# Side-chain swaps in a minibinder against a Vibrio nereis ABM domain

The target was an ABM domain-containing protein from Vibrio nereis, and the binder was a helical miniprotein of 63 residues.

Target sequence: MVEMSSGLIKLKKGSEQAVANWKEVMSSRSDEVHDSMCAEEVHIESWFEIEVNGDTYLQWYMSADSIDKAVEIFHQSTKPIDKFHLEFLNEVAEEGVIVAKPIMNFIQ

Starting design: DRVRRMLDAFQEKFRELVKEGASEKEFKSLYFFVTLFYGQYPDSPSAEGYKALAEEIKEELER

Predicted structure:
């Protein structure tokens, strides 16, 4: 059975350079990203940027065998790419996260 | 259950960070995960505990 999660992270004003750097680092170190996803049993991790009323948000979508386990593994991870990812999120997030309630999940 | 065990672990970590006079960075990291877990299980019996902890961490960050 596959689970999903999605949510929003409101970006601090002036975070454009940090976001650009994060995109470059994650893309250039994609082997490490895939290794992290394998450890978490995450099958899909997609990131979006959305603007609402002048505020910019990052949005994630994640599909995994277990979202609970994936988040727990990420929380405890010592992998350099995961530390970079968390430090980036902590730097640019204006507040905590806003998690969507899963409603329907259709998988072919 | 795992949701309650994680809340207990986060509460213990928060107390440790306060006792040690931890950095803003460490409190921000804890705040991120507490809000993430709070959002995942809004119907959990533990949800109020997560919310209260998030508020305590935010107060510490605003000191």
């Amino acid at each position: 059975m596959v689970e999903m999660s999605s949510g929003l992270i409101k970006l601090k004003k002036g975070s454009e350079q940090a976001v650009a750097n994060w995109k470059e680092v994650m893309s250039s170190r994609s082997d490490e990203v895939h290794d992290s996803m394998c450890a978490e049993e995450v099958h899909i991790e997609s990131w979006f940027e959305i603007e609402v009323n002048g505020d910019t948000y990052l949005q994630w979508y994640m599909s995994a065998d277990s979202i609970d386990k994936a988040v727990e593994i990420f929380h405890q991870s010592t992998k350099p790419i995961d530390k970079f990812h968390l430090e980036f999120l902590n730097e640019v997030a204006e507040e905590g996260v806003i998690v969507a309630k899963p409603i329907m999940n259709f998988i072919q | 259950d795992r949701v309650r065990r994680m809340l207990d672990a986060f509460q213990e970590k928060f107390r440790e960070l306060v006792k040690e006079g931890a950095s803003e960075k460490e409190f921000k990291s804890l705040y991120f995960f507490v809000t993430l877990f709070y959002g995942q299980y809004p119907d959990s019996p533990s949800a109020e505990g997560y919310k209260a902890l998030a508020e305590e961490i935010k107060e510490e960050l605003e000191r």

Every structure and binding effect described here was computed, and none was measured.

The starting design lay against the target mainly through its second helix. Binder Phe32, Phe33, Leu36 and Phe37 covered a largely nonpolar surface formed by target Trp60, Val71, Phe74, His75, Leu86, Leu89 and Val97. From the first helix, binder Phe10 also reached His75. Around this patch, binder Lys25 formed a salt bridge with target Glu87, while binder Thr35, Gln40 and Tyr41 made hydrogen bonds to the target's Val97 backbone, Ser5 and Asp68, respectively. All swaps below were made in the binder.

## Design 1: R2A, L36K

With R2A and L36K, computed binding went down, and the binder could not be placed reliably. Binder Arg2 had only grazed the target, but Leu36 had rested on target Trp60, Val71 and Val97. Burying a charged lysine among those nonpolar groups was the likelier problem, though it was not tested alone.

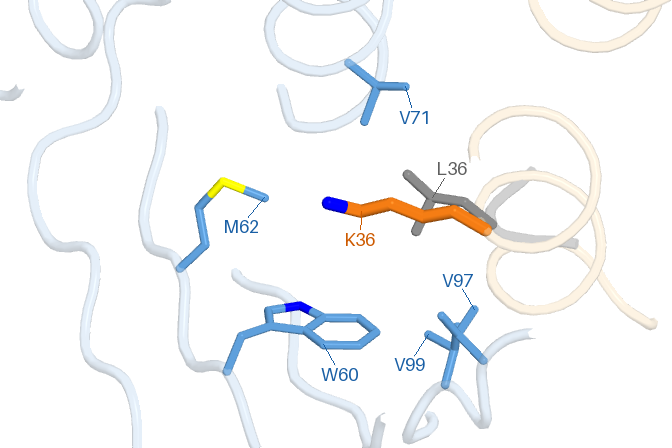
L36K is shown near target Trp60, Val71 and Val97, with the old side chain gray, the new one orange and target residues blue. In every panel, a dashed line is a polar contact in that particular model; the discussion ignores those that don't recur across predictions.

## Design 2: F10L, K25S, F33M, L36A

The combination of F10L, K25S, F33M and L36A was predicted to be deleterious, leaving no dependable binding geometry. It removed both binder rings beside target His75, shortened Leu36 and gave up the salt bridge to target Glu87. Any of these losses could have contributed.

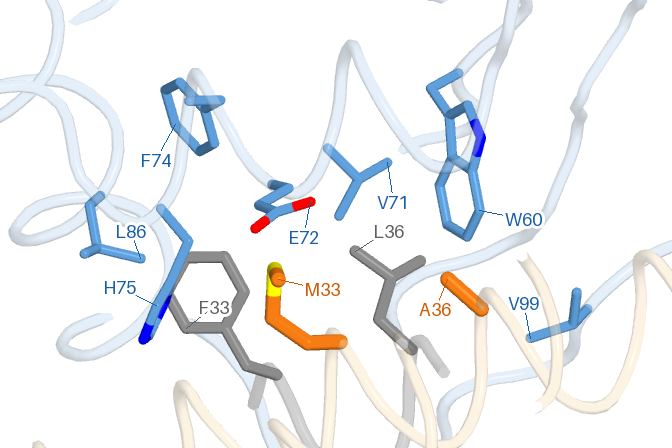
F33M and L36A are shown with target Trp60, Val71, Phe74, His75 and Leu86.

## Design 3: K28E, Y31I, F33G, K58N

The calculation disfavored K28E, Y31I, F33G and K58N together, and the pose was uncertain. Glutamate at binder position 28 might have relieved repulsion from target Lys12. Glycine at 33, however, offered no side chain to target Phe74, His75 and Leu86, and it tends to destabilize helices.

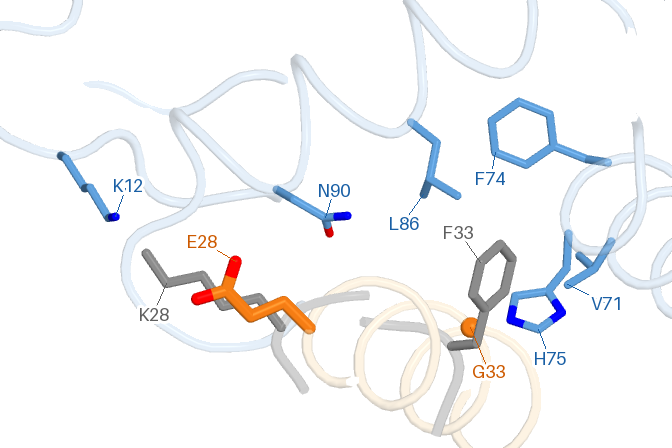
F33G and K28E appear with target Lys12, Phe74, His75 and Leu86.

## Design 4: K28Q, F33N

A binder carrying K28Q and F33N was predicted to bind more weakly than the start, again without a trustworthy pose. Removing the positive charge near target Lys12 apparently could not compensate for putting a small polar amide on a nonpolar patch.

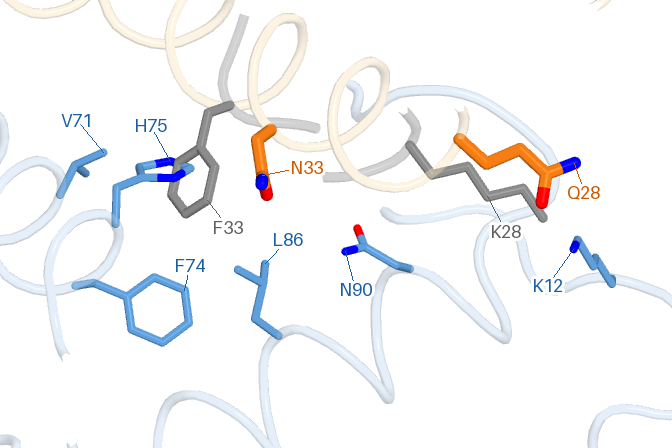
F33N and K28Q appear with target Lys12, Phe74, His75 and Leu86.

## Design 5: Q40L

Q40L was predicted to be strongly beneficial. Binder Gln40, late in the second helix, had hydrogen-bonded to target Ser5, whereas leucine packed against target Ile67 and Val99. Extending the nonpolar interface was probably worth more than that bond. Elsewhere, binder Phe33 reached target Val71 and binder Arg5 gained a salt bridge to target Glu72. This became the best design so far.

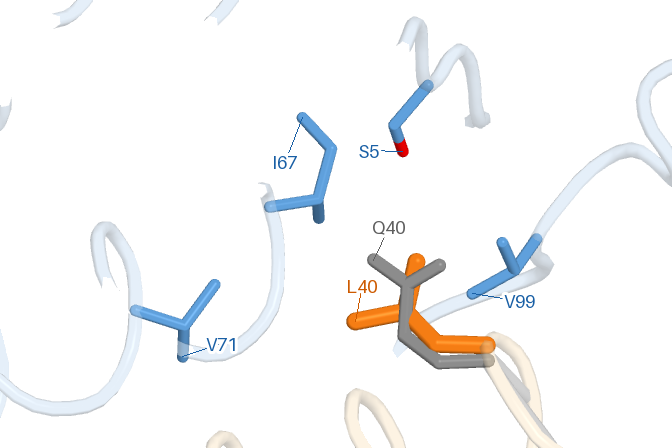
Q40L is drawn among target Ser5, Ile67, Val71 and Val99.

## Design 6: K25R, L36N, L40I, K58I

Adding K25R, L36N, L40I and K58I sent computed binding sharply down from Design 5. Binder Arg25 preserved the salt bridge to target Glu87, and position 58 had hardly been involved. The likelier costs came from binder Asn36, which lost target Trp60, and Ile40, which kept target Ile67 but missed Val99.

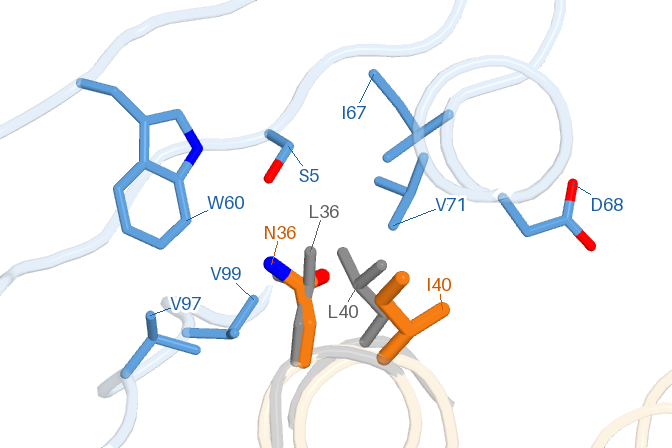
L36N and L40I are drawn with target Trp60, Ile67, Val71, Val97 and Val99.

## Design 7: Y41H

Y41H was predicted to be neutral. In the loop after the second helix, binder Tyr41 had leaned on target Asp68 and hydrogen-bonded to its backbone. Histidine also packed on and bonded to Asp68, so it seemed an adequate substitute. Design 5 remained the best design so far.

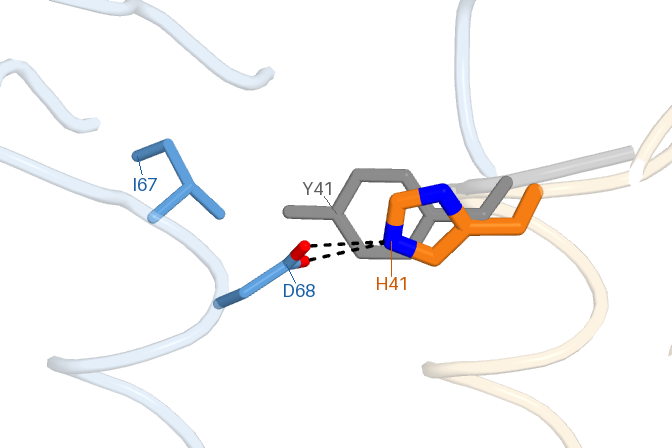
Y41H is shown beside target Ile67 and Asp68.

## Design 8: F33Y

With F33Y alone, the binder was predicted to bind far more weakly. Tyrosine still met target Phe74, His75 and Leu86 but lost Val71, and several contacts between the binder's first helix and target Glu72 disappeared. The added hydroxyl may have been hard to accommodate in this snug, mostly nonpolar site.

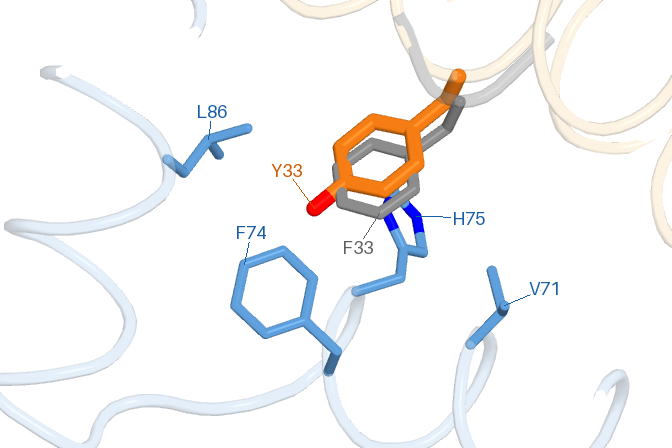
F33Y is shown among target Val71, Phe74, His75 and Leu86.

## Design 9: M6F, L40S

M6F with L40S was strongly disfavored by the calculation. Phenylalanine at binder position 6 lay against target Glu72, as methionine had. Serine at 40 lost target Ile67 and only brushed Val71 and Val99, suggesting that it was too small and polar to stand in for leucine.

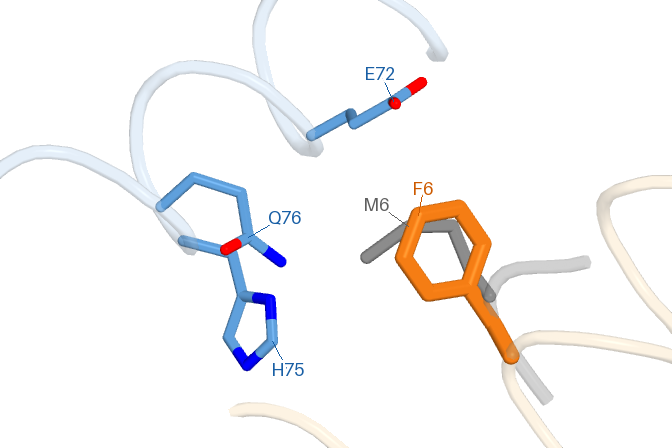
M6F is drawn near target Glu72, His75 and Gln76.

## Design 10: Y41L

Computed binding fell steeply with Y41L. Binder Leu41 made no lasting contact with the target, giving up both the packing and the hydrogen bond at target Asp68. Since histidine had been tolerated, this position seemed to need a side chain capable of hydrogen bonding.

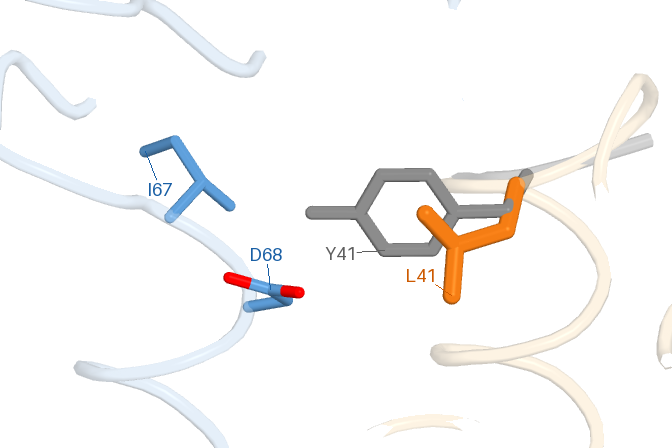
Y41L is drawn beside target Ile67 and Asp68.

## Design 11: K25S, G39F

Together, K25S and G39F were predicted to be highly deleterious, and no convincing pose emerged. Binder Gly39 had sat just within reach of target Val99, where a bulky ring might not fit. The salt bridge to target Glu87 was removed too, so the cause was not isolated.

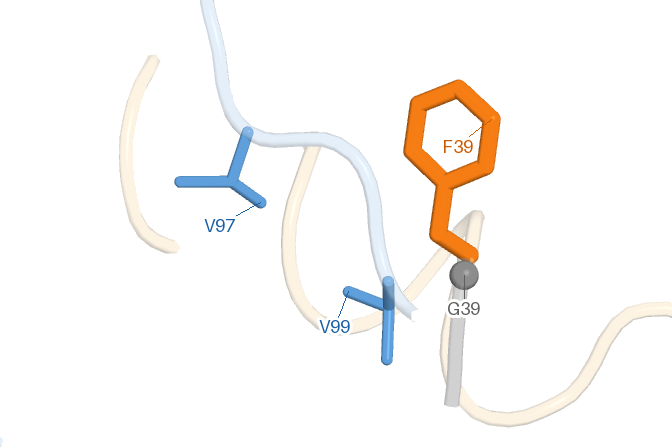
G39F appears with target Val97 and Val99.

## Design 12: M6I, F33E

M6I and F33E lowered computed binding greatly, leaving the binder's placement unresolved. Binder Met6 had touched target Glu72. The more plausible culprit was glutamate at 33, which would have to shed water to occupy the site beside target Val71, Phe74 and Leu86.

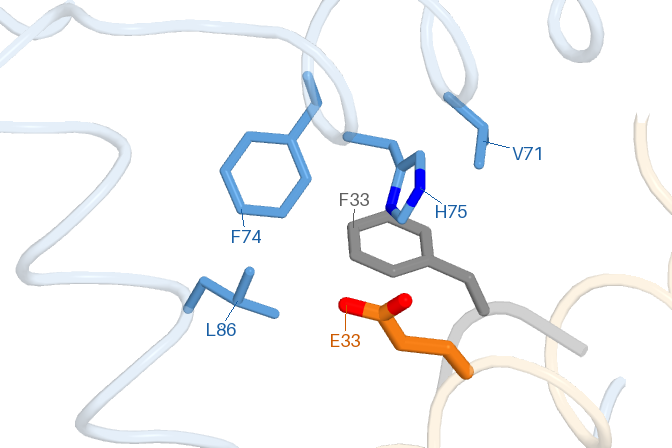
F33E appears with target Val71, Phe74, His75 and Leu86.

## Design 13: T35R, G39A

The pair T35R and G39A was predicted to weaken binding. Binder Thr35 had packed on target Gly96 and bonded to the Val97 backbone, while the longer arginine only skimmed that loop. Binder Ala39 gained packing on target Val99, and new hydrogen bonds formed elsewhere, but these apparently did not offset the losses.

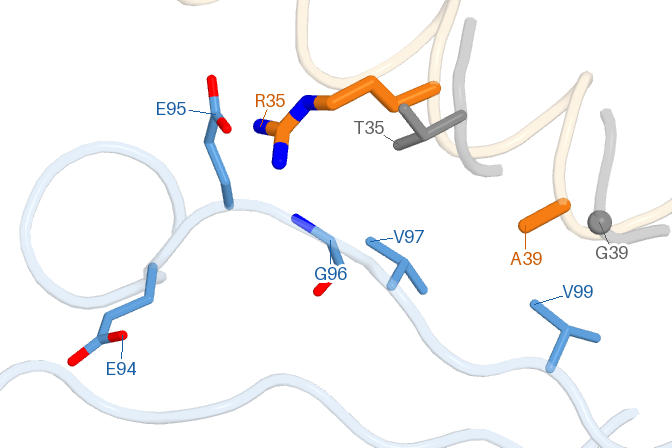
T35R and G39A are shown along target Glu94, Glu95, Gly96, Val97 and Val99.

## Design 14: F32L

F32L left computed binding about unchanged. Binder Phe32 had contacted target Leu86, Leu89 and Val97. Leucine kept Leu89 and shifted toward target Asn90, Ala93 and Gly96, while binder Lys28 gained a hydrogen bond to the Ala93 backbone. The new contacts seemed to balance the old, and the swap was not kept.

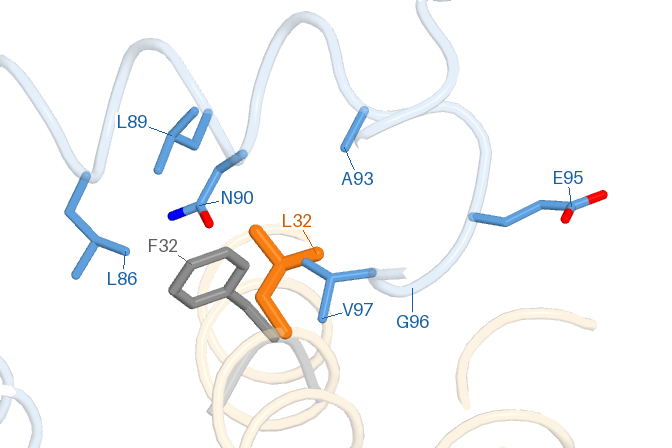
F32L is shown with target Leu86, Leu89, Asn90, Ala93, Gly96 and Val97.

## Design 15: L40M

The calculation disfavored L40M. Binder Met40 kept target Ile67 but lay toward Asp68 and Val71 instead of Val99. Both side chains are nonpolar, so leucine's advantage probably came from its shape, which spanned Ile67 and Val99.

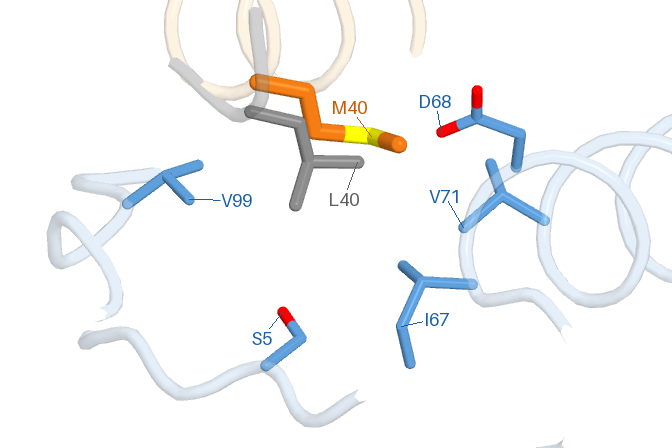
L40M is drawn among target Ile67, Asp68, Val71 and Val99.

## Design 16: M6K, F10S, F33Q, L36A

A design with M6K, F10S, F33Q and L36A was predicted to bind much more weakly and could not be positioned with confidence. Each swap made a nonpolar binder residue smaller or more polar, presumably eroding the packing from target Trp60 across to His75.

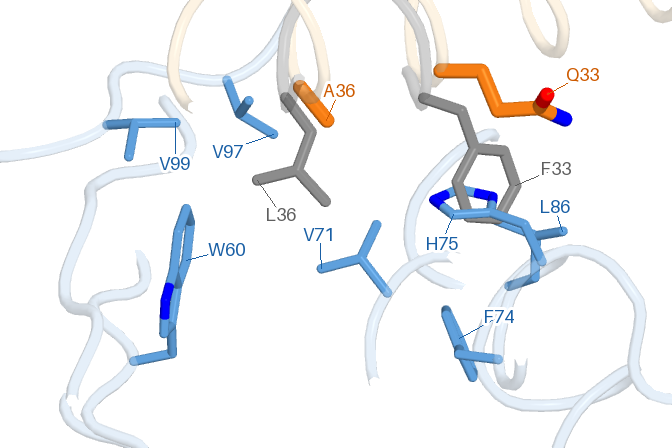
F33Q and L36A are drawn with target Trp60, Val71, Phe74, His75, Leu86 and Val97.

## Design 17: M6Q, Q11R, F37W, L40M

Computed binding went down with M6Q, Q11R, F37W and L40M. Binder Trp37 met target Glu72 instead of Asp68 and Val71, binder Gln6 and Met40 made only glancing contacts, and position 11 stayed off the interface. L40M had been unfavorable alone, so the result said little about the other swaps.

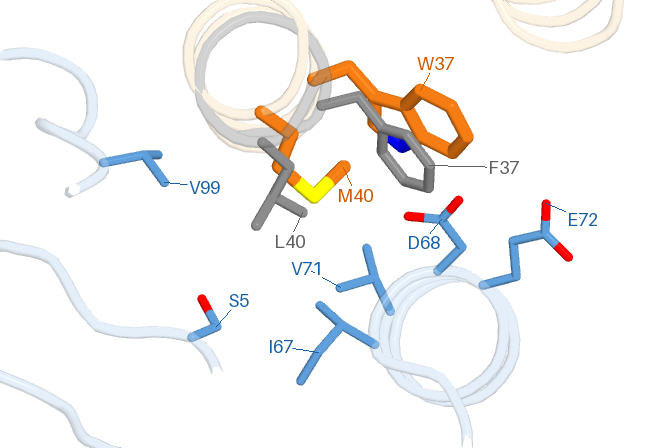
L40M and F37W appear with target Ile67, Asp68, Val71, Glu72 and Val99.

## Design 18: K13E, Y41N

K13E with Y41N was predicted to bind more tightly than Design 5. Binder Lys13, in the first helix, had made no steady contact, whereas glutamate hydrogen-bonded to target His75. Binder Asn41 bonded to target Asp68 without tyrosine's packing, consistent with a polar role there. Neither swap could be credited alone, and both passed into the new best design so far.

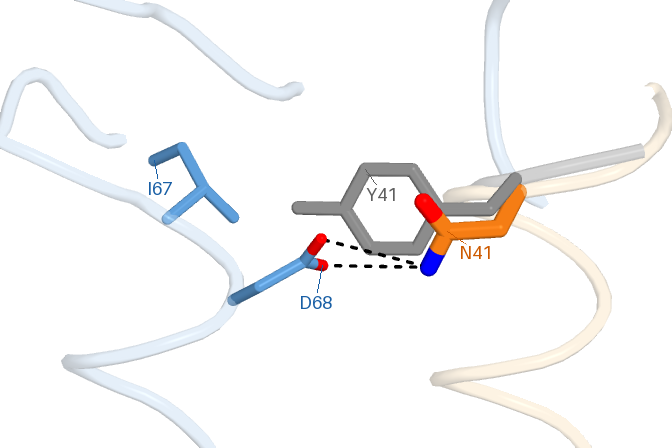
Y41N appears beside target Ile67 and Asp68.

## Design 19: K25G, Y31R, F37M, E59A

Added to Design 18, K25G, Y31R, F37M and E59A were predicted to be beneficial, and all were kept. Binder Met37 preserved packing on target Asp68 and Val71, and binder Met6 newly reached Val71. Yet Gly25 gave up the salt bridge to target Glu87, Arg31 lost contact with target Gly96, and position 59 remained off the interface. The contacts did not clearly explain the gain.

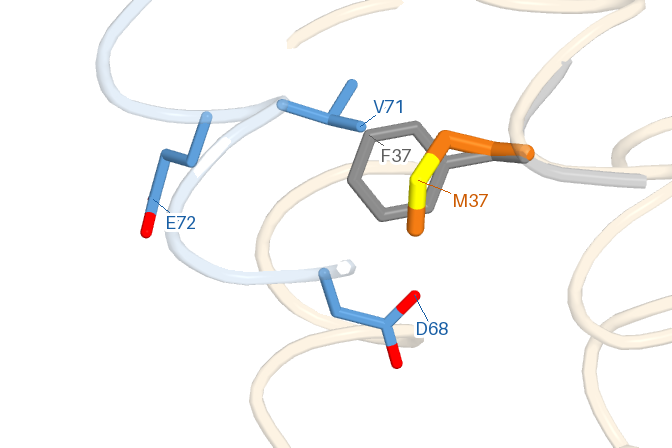
F37M is shown with target Asp68, Val71 and Glu72.

## The final design

Design 19 was the best overall, with a confidently modelled interface and far stronger predicted binding than the start. It carried K13E, K25G, Y31R, F37M, Q40L, Y41N and E59A.

Final sequence: DRVRRMLDAFQEEFRELVKEGASEGEFKSLRFFVTLMYGLNPDSPSAEGYKALAEEIKAELER

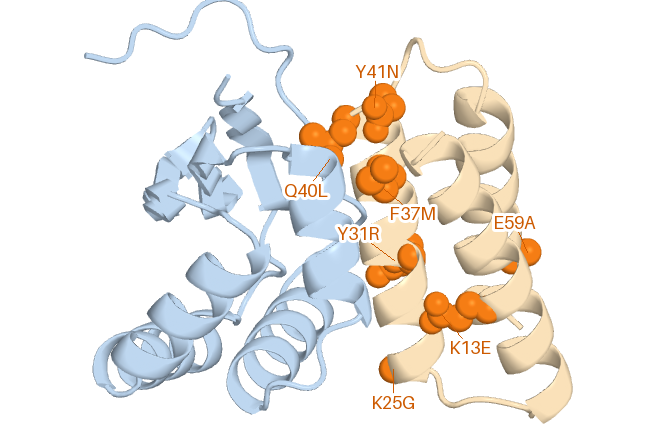
The whole final complex is shown with the target pale blue, the binder pale orange and side chains that differ from the start as orange spheres.

## What this target wants from a binder

The predictions favored a continuous nonpolar face on the binder's second helix. Its best-supported members were Phe33, against target Val71, Phe74, His75 and Leu86, and Leu40, spanning target Ile67 and Val99. Leu36 on target Trp60, Val71 and Val97 also appeared important, although it was only changed alongside other residues. Position 32 accepted phenylalanine or leucine, and 37 accommodated phenylalanine or methionine.

At the edges, the calculation favored a hydrogen-bonding side chain at binder position 41, facing target Asp68. Glu13 bonding to target His75 belonged to a favored pair, while the salt bridge to target Glu87 appeared dispensable.

The predictions argued against even an added hydroxyl at 33, glutamine or methionine at 40, and leucine at 41. With less certainty, because the swaps came in groups, they also argued against small, polar or charged residues at 33 and 36, arginine at 35 and a bulky ring at 39.